User: This site features a phenylalanine on one of the target's strands. How does the starting minibinder meet it?

The target, flagellar protein FlhE from Aeromonadaceae: MRGWLLLLTLFPVAEIRAAAGSWIVNAPAMQVAVPGRQYLSAELAVPESVTLADRRLVSLSWRYQVPPGRRLQAWLCQGVFCMVLPGERGSRQTGLPTDVSRPWQFRFELPPGERQAVRVQGLQLIVNYL

The starting binder: MSPYEVMKQQIEYNEEMLEELVEILEEEGTEKGQEFIEAYEKLKEVAESGEYDEEDEETYDKLMDLFAEFYDLLQ

This is the structural model for those sequences.
Amino acid sequence: MRGWLLLLTLFPVAEIRAAAGSWIVNAPAMQVAVPGRQYLSAELAVPESVTLADRRLVSLSWRYQVPPGRRLQAWLCQGVFCMVLPGERGSRQTGLPTDVSRPWQFRFELPPGERQAVRVQGLQLIVNYL
Amino acid sequence: MSPYEVMKQQIEYNEEMLEELVEILEEEGTEKGQEFIEAYEKLKEVAESGEYDEEDEETYDKLMDLFAEFYDLLQ
Repeated sequence: MRGWLLLLTLFPVAEIRAAAGSWIVNAPAMQVAVPGRQYLSAELAVPESVTLADRRLVSLSWRYQVPPGRRLQAWLCQGVFCMVLPGERGSRQTGLPTDVSRPWQFRFELPPGERQAVRVQGLQLIVNYL
Repeated sequence: MSPYEVMKQQIEYNEEMLEELVEILEEEGTEKGQEFIEAYEKLKEVAESGEYDEEDEETYDKLMDLFAEFYDLLQ
């Protein structure tokens, strides 16, 4: 008779400052066409499956795409509280709002002097929370 | 964008709110409020000079954390 004893394993899971959870939300593509005009994405709302009691934000990651050779001025906002986005993707761990329940929006403008419309797509926000 | 350009645009975009917070926090006189004011004034000087280093990046992160904390005073 063959005995199969799988002993072990003890895993002390070293739980450091890993986020307790995350959510991902996308917004539809949009056209940024009129010089000087601000364009807001659809709201990037907290999914209803996420329980927010006593949660706080740990980090945000964002992504958007413009056609090759084009640029936009971009912000990520909760209401009028906006953060400048340095590029088409990135993450931030500082300056995060304390109210985790409010929806986010991307905000775009054409760069100064640009007259050609820019289509922006791939709008994504990833929020990590504890 | 460079870290300097991000800081400069952030301050310019939020100038009205940042200045209003300075007025409120000067009146309150708290230690954290003074930290906000000092960080903001330092970064305004850096924005004009263009000499932005790692210490200034730390000051920017502090300003943004305090701004997020104090933002509700504007409501």

Reply: That residue, target F81, touches F67 and Y71 in the binder's third helix. The binder's first helix runs along target C82 to V84, where Q10 hydrogen-bonds to the backbone. All structures and outcomes here are computed, and none comes from an experiment.

User: What happens with Q10W and Y60V in the binder?

Reply: Predicted affinity falls sharply, and no reliable pose emerges. Tryptophan lacks the amide that bonds Q10 to target C82 and V84, a plausible cause, although Y60, which only grazes target R92, changes too.

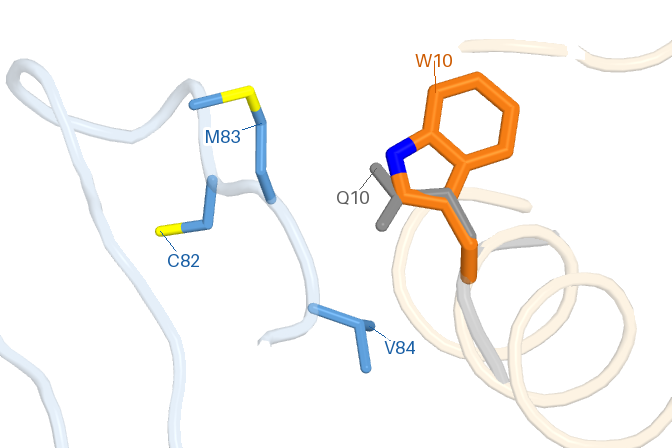
Q10W is overlaid on the earlier pose by target C82, M83 and V84, with the old side chain gray, the new orange and the target blue. Each close-up shows one of several predicted models, with close polar atoms joined by dashes; the text goes by what most predictions agree on, which may be fewer bonds.

User: And Q10D with F67M?

Reply: The mutant underperforms in silico. D10 trades the backbone bonds for a salt bridge to target R92, while M67 still touches target F81. The binder shifts, and its M1 and V6 leave target P86, so the salt bridge seems a poor exchange.

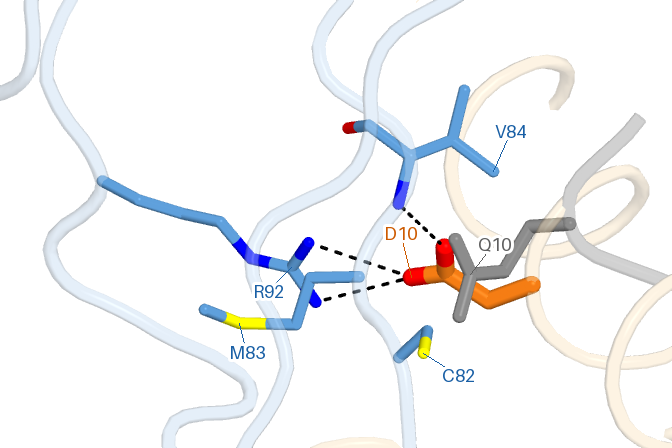
Q10D is shown with target C82, M83, V84 and R92.

User: What about D61N and Y71W, both in the third helix?

Reply: They are predicted to be very damaging, leaving the binding mode uncertain. D61 hydrogen-bonds to target T94, and Y71 rests on target V80 and F81. The larger ring may fit badly, but either change could be responsible.

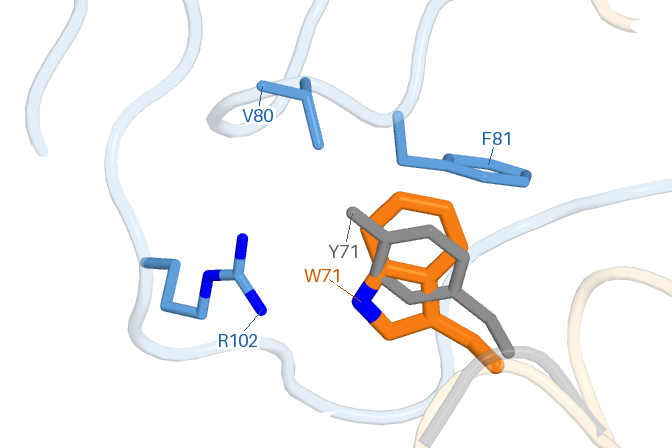
Y71W is overlaid on the earlier pose near target V80, F81 and R102.

User: How do Q10F and A68L fare?

Reply: They make a far poorer predicted binder, with no dependable pose. Phenylalanine cannot supply Q10's hydrogen bonds, and leucine adds bulk where A68 lies against target G95.

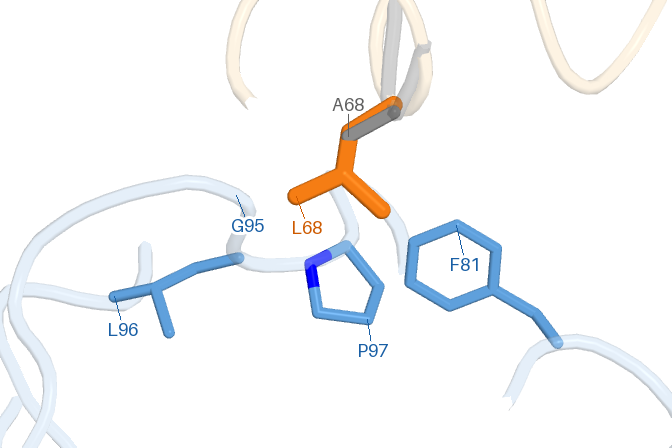
A68L is overlaid on the earlier pose beside target F81, G95, L96 and P97.

User: And Q9M with Y71F?

Reply: This mutant outperforms the start in silico and becomes the baseline. In the first helix, Q9 touches only target V84, whereas M9 also reaches Q73 and W75, probably because a flexible, nonpolar chain suits that surface. F71 keeps target V80 and F81 without a hydroxyl. Neither change is assessed alone.

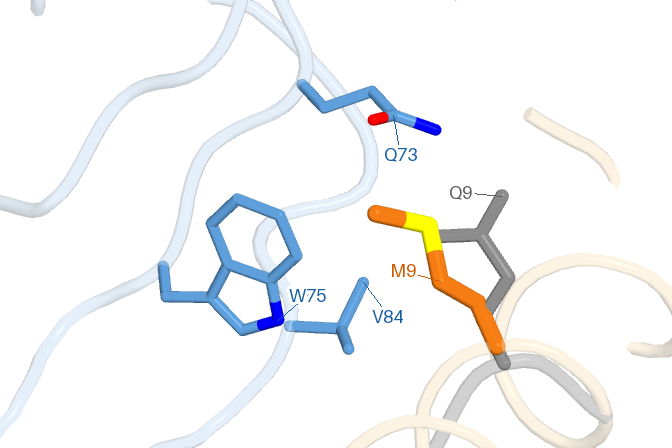
Q9M is shown with target Q73, W75 and V84.

User: What do M17I and D72T do?

Reply: Predicted affinity falls, so the baseline stays. I17 meets target V80 as methionine does, and position 72 goes from brushing target R102 to brushing T98. Binder Q75 even gains a hydrogen bond to target R102, so the contacts leave the loss unexplained.

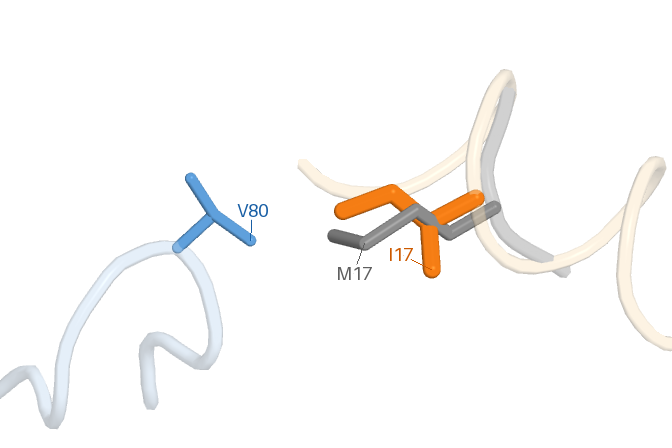
M17I is shown beside target V80.

User: What about M1H with Q10D?

Reply: The pair is predicted to be strongly deleterious, and no trustworthy pose results. M1, at the binder's tip, covers target V84 and P86, which may suit polar histidine less. Aspartate also lacks Q10's reach and hydrogen-bond donor.

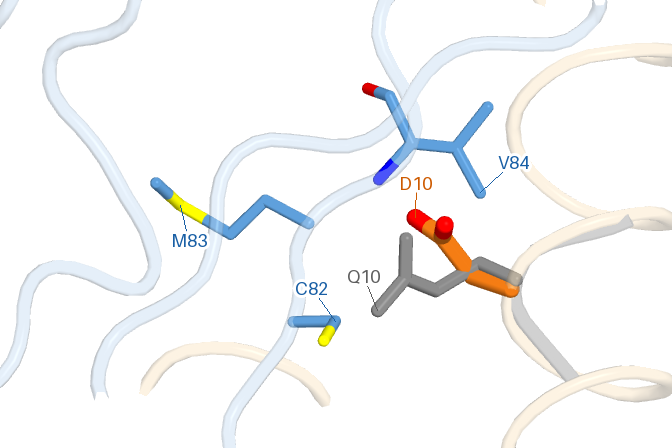
Q10D is overlaid on the earlier pose by target C82, M83 and V84.

User: And D65L with F67L?

Reply: Predicted affinity drops steeply, with the pose unresolved. Leucine's side chain cannot reproduce D65's hydrogen bond to the backbone of target G95, and position 67 loses its aromatic ring against target F81. Both losses may matter.

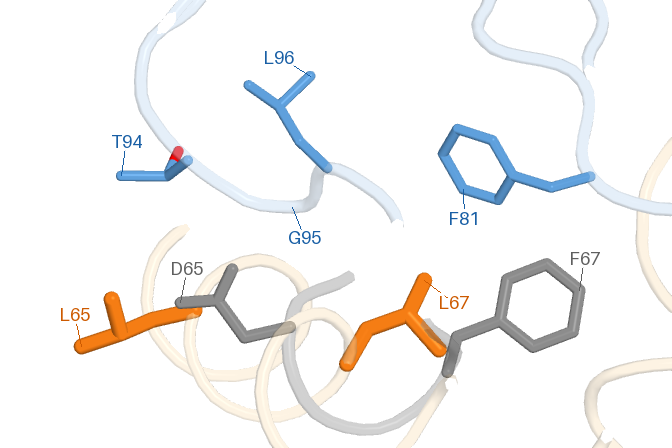
D65L and F67L are shown with target F81, T94, G95 and L96.

User: How about Y13S and D65Y?

Reply: This is a poorer predicted binder. Y13, in the first helix, lies across target W75, C82 and R107, while little serine keeps only a hydrogen bond to W75. Y65 merely skims target G95, and binder D61 releases target T94. The thinner interface probably explains the decline.

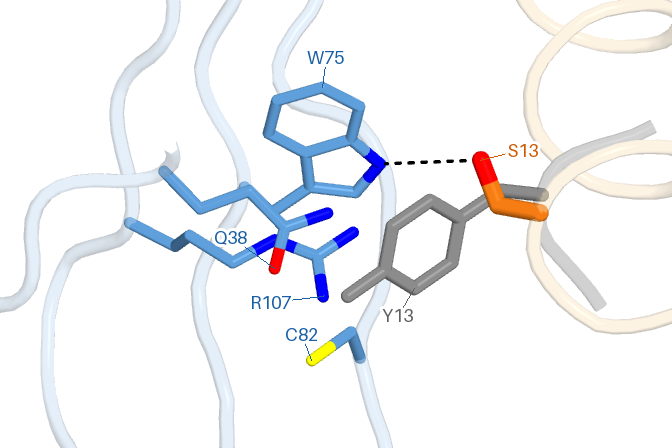
Y13S is shown with target Q38, W75, C82 and R107.

User: What of M17Y and A68Y?

Reply: They are predicted to be highly damaging, with no credible pose. M17 sits against target V80, and A68 against target F81 and G95, so these rings may crowd surfaces that already meet.

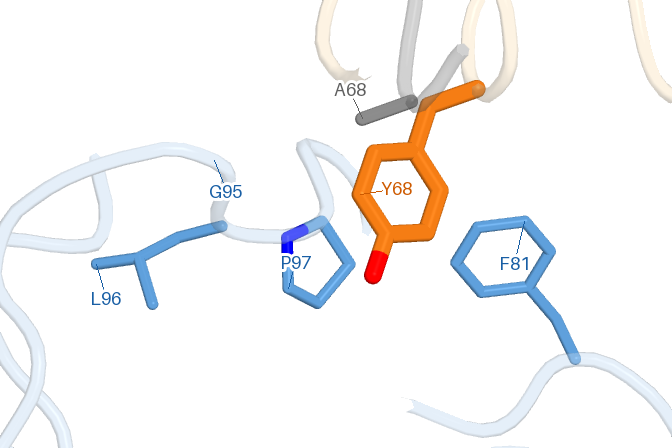
A68Y is shown among target F81, G95, L96 and P97.

User: And M1W with D65N?

Reply: Predicted affinity rises, and this becomes the baseline. W1 keeps the backbone bond to target P86, exchanges packing on V84 and P86 for R71, L72, Q73 and P111, and bonds to L72's backbone. N65 still bonds to target G95, though binder D61 loses target T94. The broad tryptophan is the likelier contributor, but that is an inference.

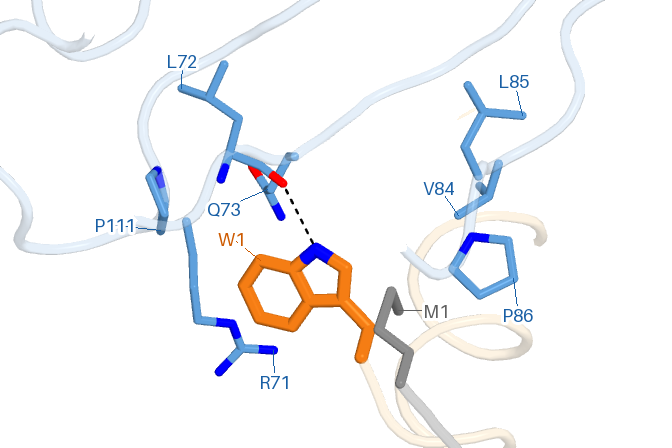
M1W is shown with target R71, L72, Q73, V84, P86 and P111.

User: What happens with F67I and A68K?

Reply: The mutant underperforms badly in silico. I67 still touches target F81, but K68 leaves target F81 and G95 for T98, and binder F71 loses target V80. Long, charged lysine may unseat the helix, despite some new contacts elsewhere.

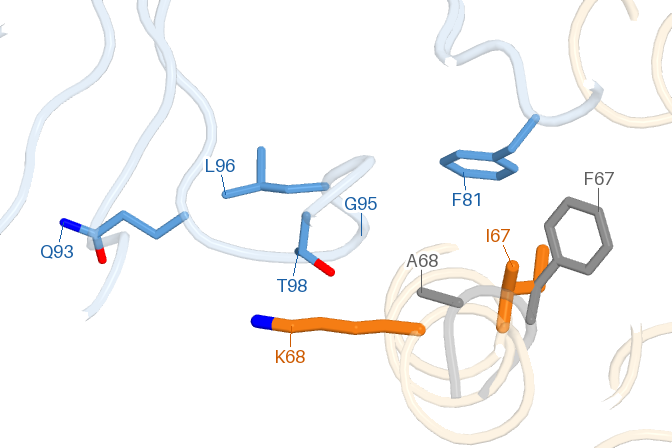
A68K and F67I are shown with target F81, Q93, G95, L96 and T98.

User: And Q10M with Y13W?

Reply: They give a much poorer predicted binder that cannot be placed with confidence. Methionine resembles glutamine in length but lacks its amide for the target backbone. Tryptophan may also be oversized beside target W75 and R107.

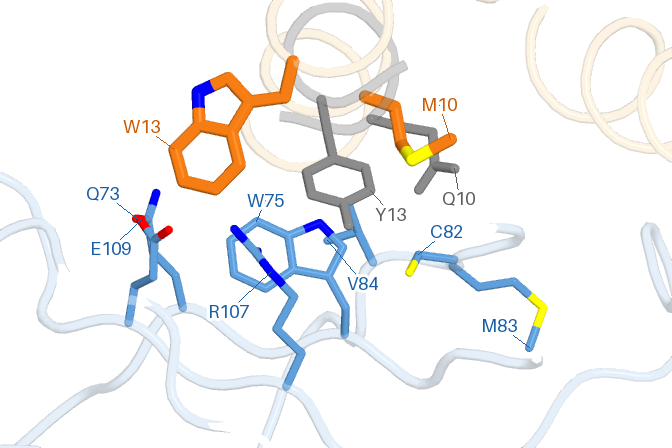
Y13W and Q10M are overlaid on the earlier pose near target W75, C82, V84 and R107.

User: How do M17E and A68G do?

Reply: Predicted affinity falls a long way, and the pose is uncertain. Glutamate brings charge near nonpolar target V80, which M17 only brushes in this baseline. Glycine removes the methyl against target F81 and G95 and tends to loosen helices.

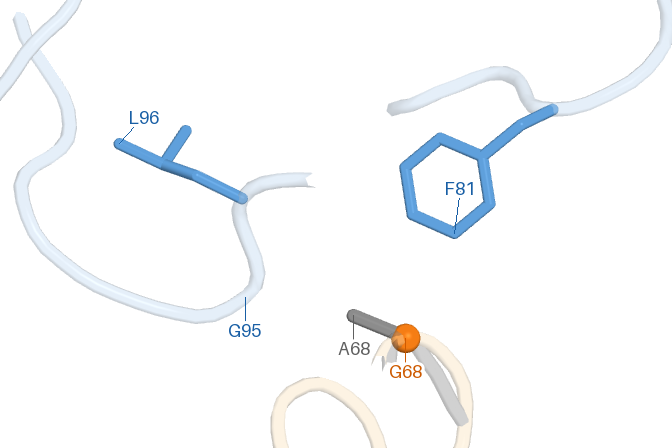
A68G is overlaid on the earlier pose by target F81, G95 and L96.

User: What about Y13R and A68W?

Reply: The pair is predicted to be severely deleterious. R13 retains tyrosine's packing and adds a hydrogen bond to target Q38, but puts positive charge beside target R107. W68 extends from target F81 and G95 to L96 and P97. Repulsion or crowding may outweigh the added contact.

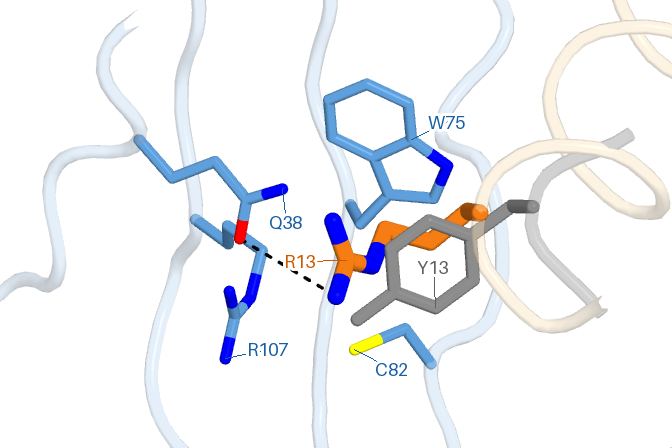
Y13R is shown with target Q38, W75, C82 and R107.

User: And Y13H with N65D?

Reply: This is predicted to be advantageous and becomes the baseline. H13 keeps the packing on target W75, C82 and R107 and adds hydrogen bonds to Q38 and R107, as a compact, mostly neutral ring can. The restored D65 still bonds to target G95. Binder M64 now meets target F81, and A68 reaches target L96 and P97. Credit cannot be divided between the changes.

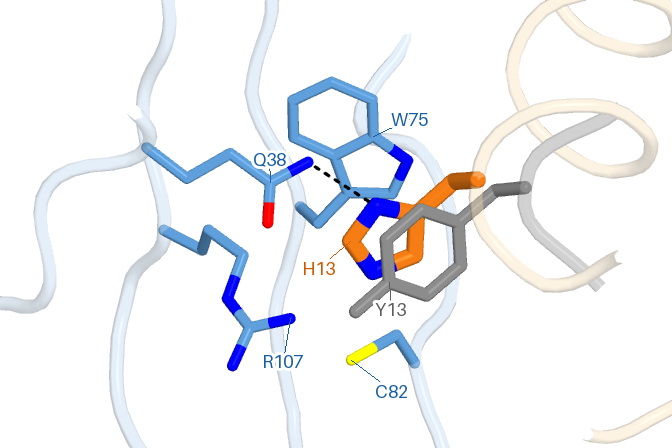
Y13H is shown with target Q38, W75, C82 and R107.

User: What do F67W and A68L give?

Reply: Predicted affinity falls heavily. Both keep their partners around target F81, but binder D65 loses its bond to target G95, and binder D72 loses target P97 and T98. The extra bulk probably pushes the helix from that loop.

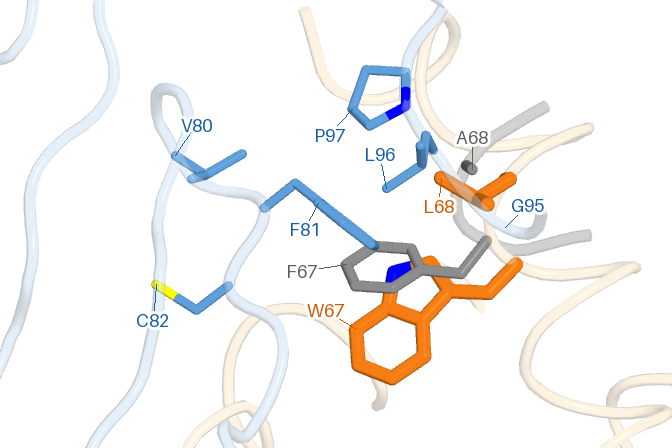
A68L and F67W are shown with target V80, F81, C82, G95, L96 and P97.

User: And Q10V with M17V?

Reply: The mutant greatly underperforms in silico, with no reliable pose. Valine cannot make Q10's bonds to the target strand and has less reach than M17 toward target V80. It also favors helices less than either.

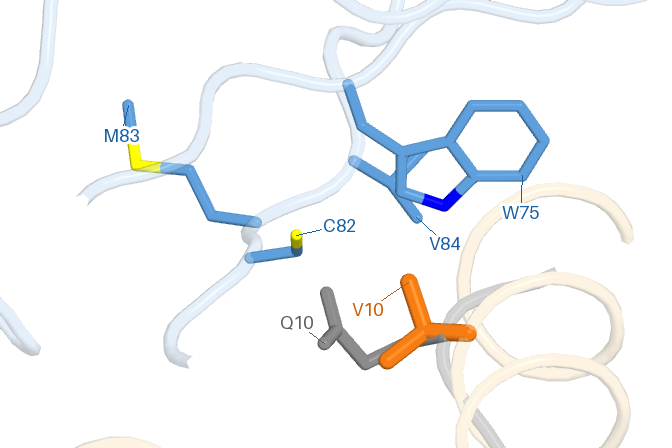
Q10V is overlaid on the earlier pose by target W75, C82, M83 and V84.

User: How about N14D and D65T?

Reply: They are predicted to be damaging. In this baseline N14, in the first helix, bonds to the backbone of target C82, whereas D14 hardly reaches that residue, perhaps for want of a donor. T65 loses the bond to target G95, and binder M64 and A68 give up their recent gains.

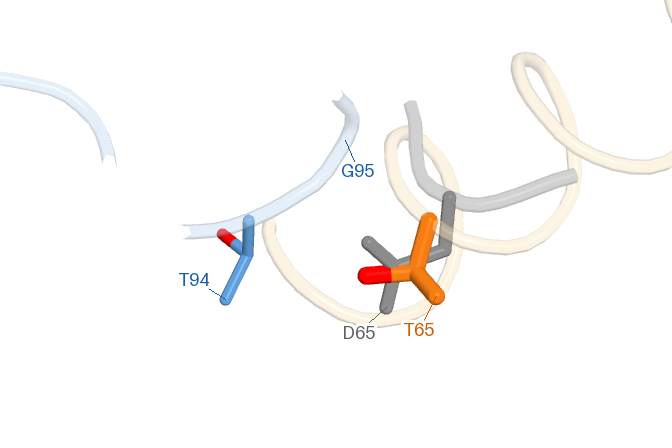
D65T is shown beside target T94 and G95.

User: Which design comes out best overall?

Reply: The one carrying M1W, Q9M, Y13H and Y71F, a far better predicted binder than the start, with a confidently modelled interface: WSPYEVMKMQIEHNEEMLEELVEILEEEGTEKGQEFIEAYEKLKEVAESGEYDEEDEETYDKLMDLFAEFFDLLQ

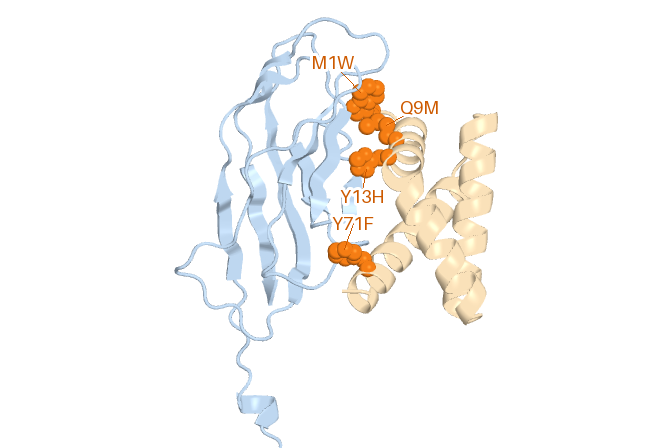
The final complex shows the target in pale blue and the binder in pale orange, with changed side chains as orange spheres.

User: So what does this target want from a binder?

Reply: Changes always come in pairs, so single-position lessons are inferences. In the first helix, the predictions favor amides at Q10 and N14 for the backbone of target C82 and V84, methionine at 9 and histidine at 13 around target W75, and methionine at 17 by target V80. At the tip, they favor tryptophan against target R71 to Q73 and P111.

In the third helix, they favor M64, F67 and F71 around target F81, alanine at 68 close to the target's G95 loop, and aspartate or asparagine at 65 to bond to that loop. They disfavor replacing Q10, putting anything larger or smaller than alanine at 68, losing the phenylalanine at 67, and placing positive charge beside target R107.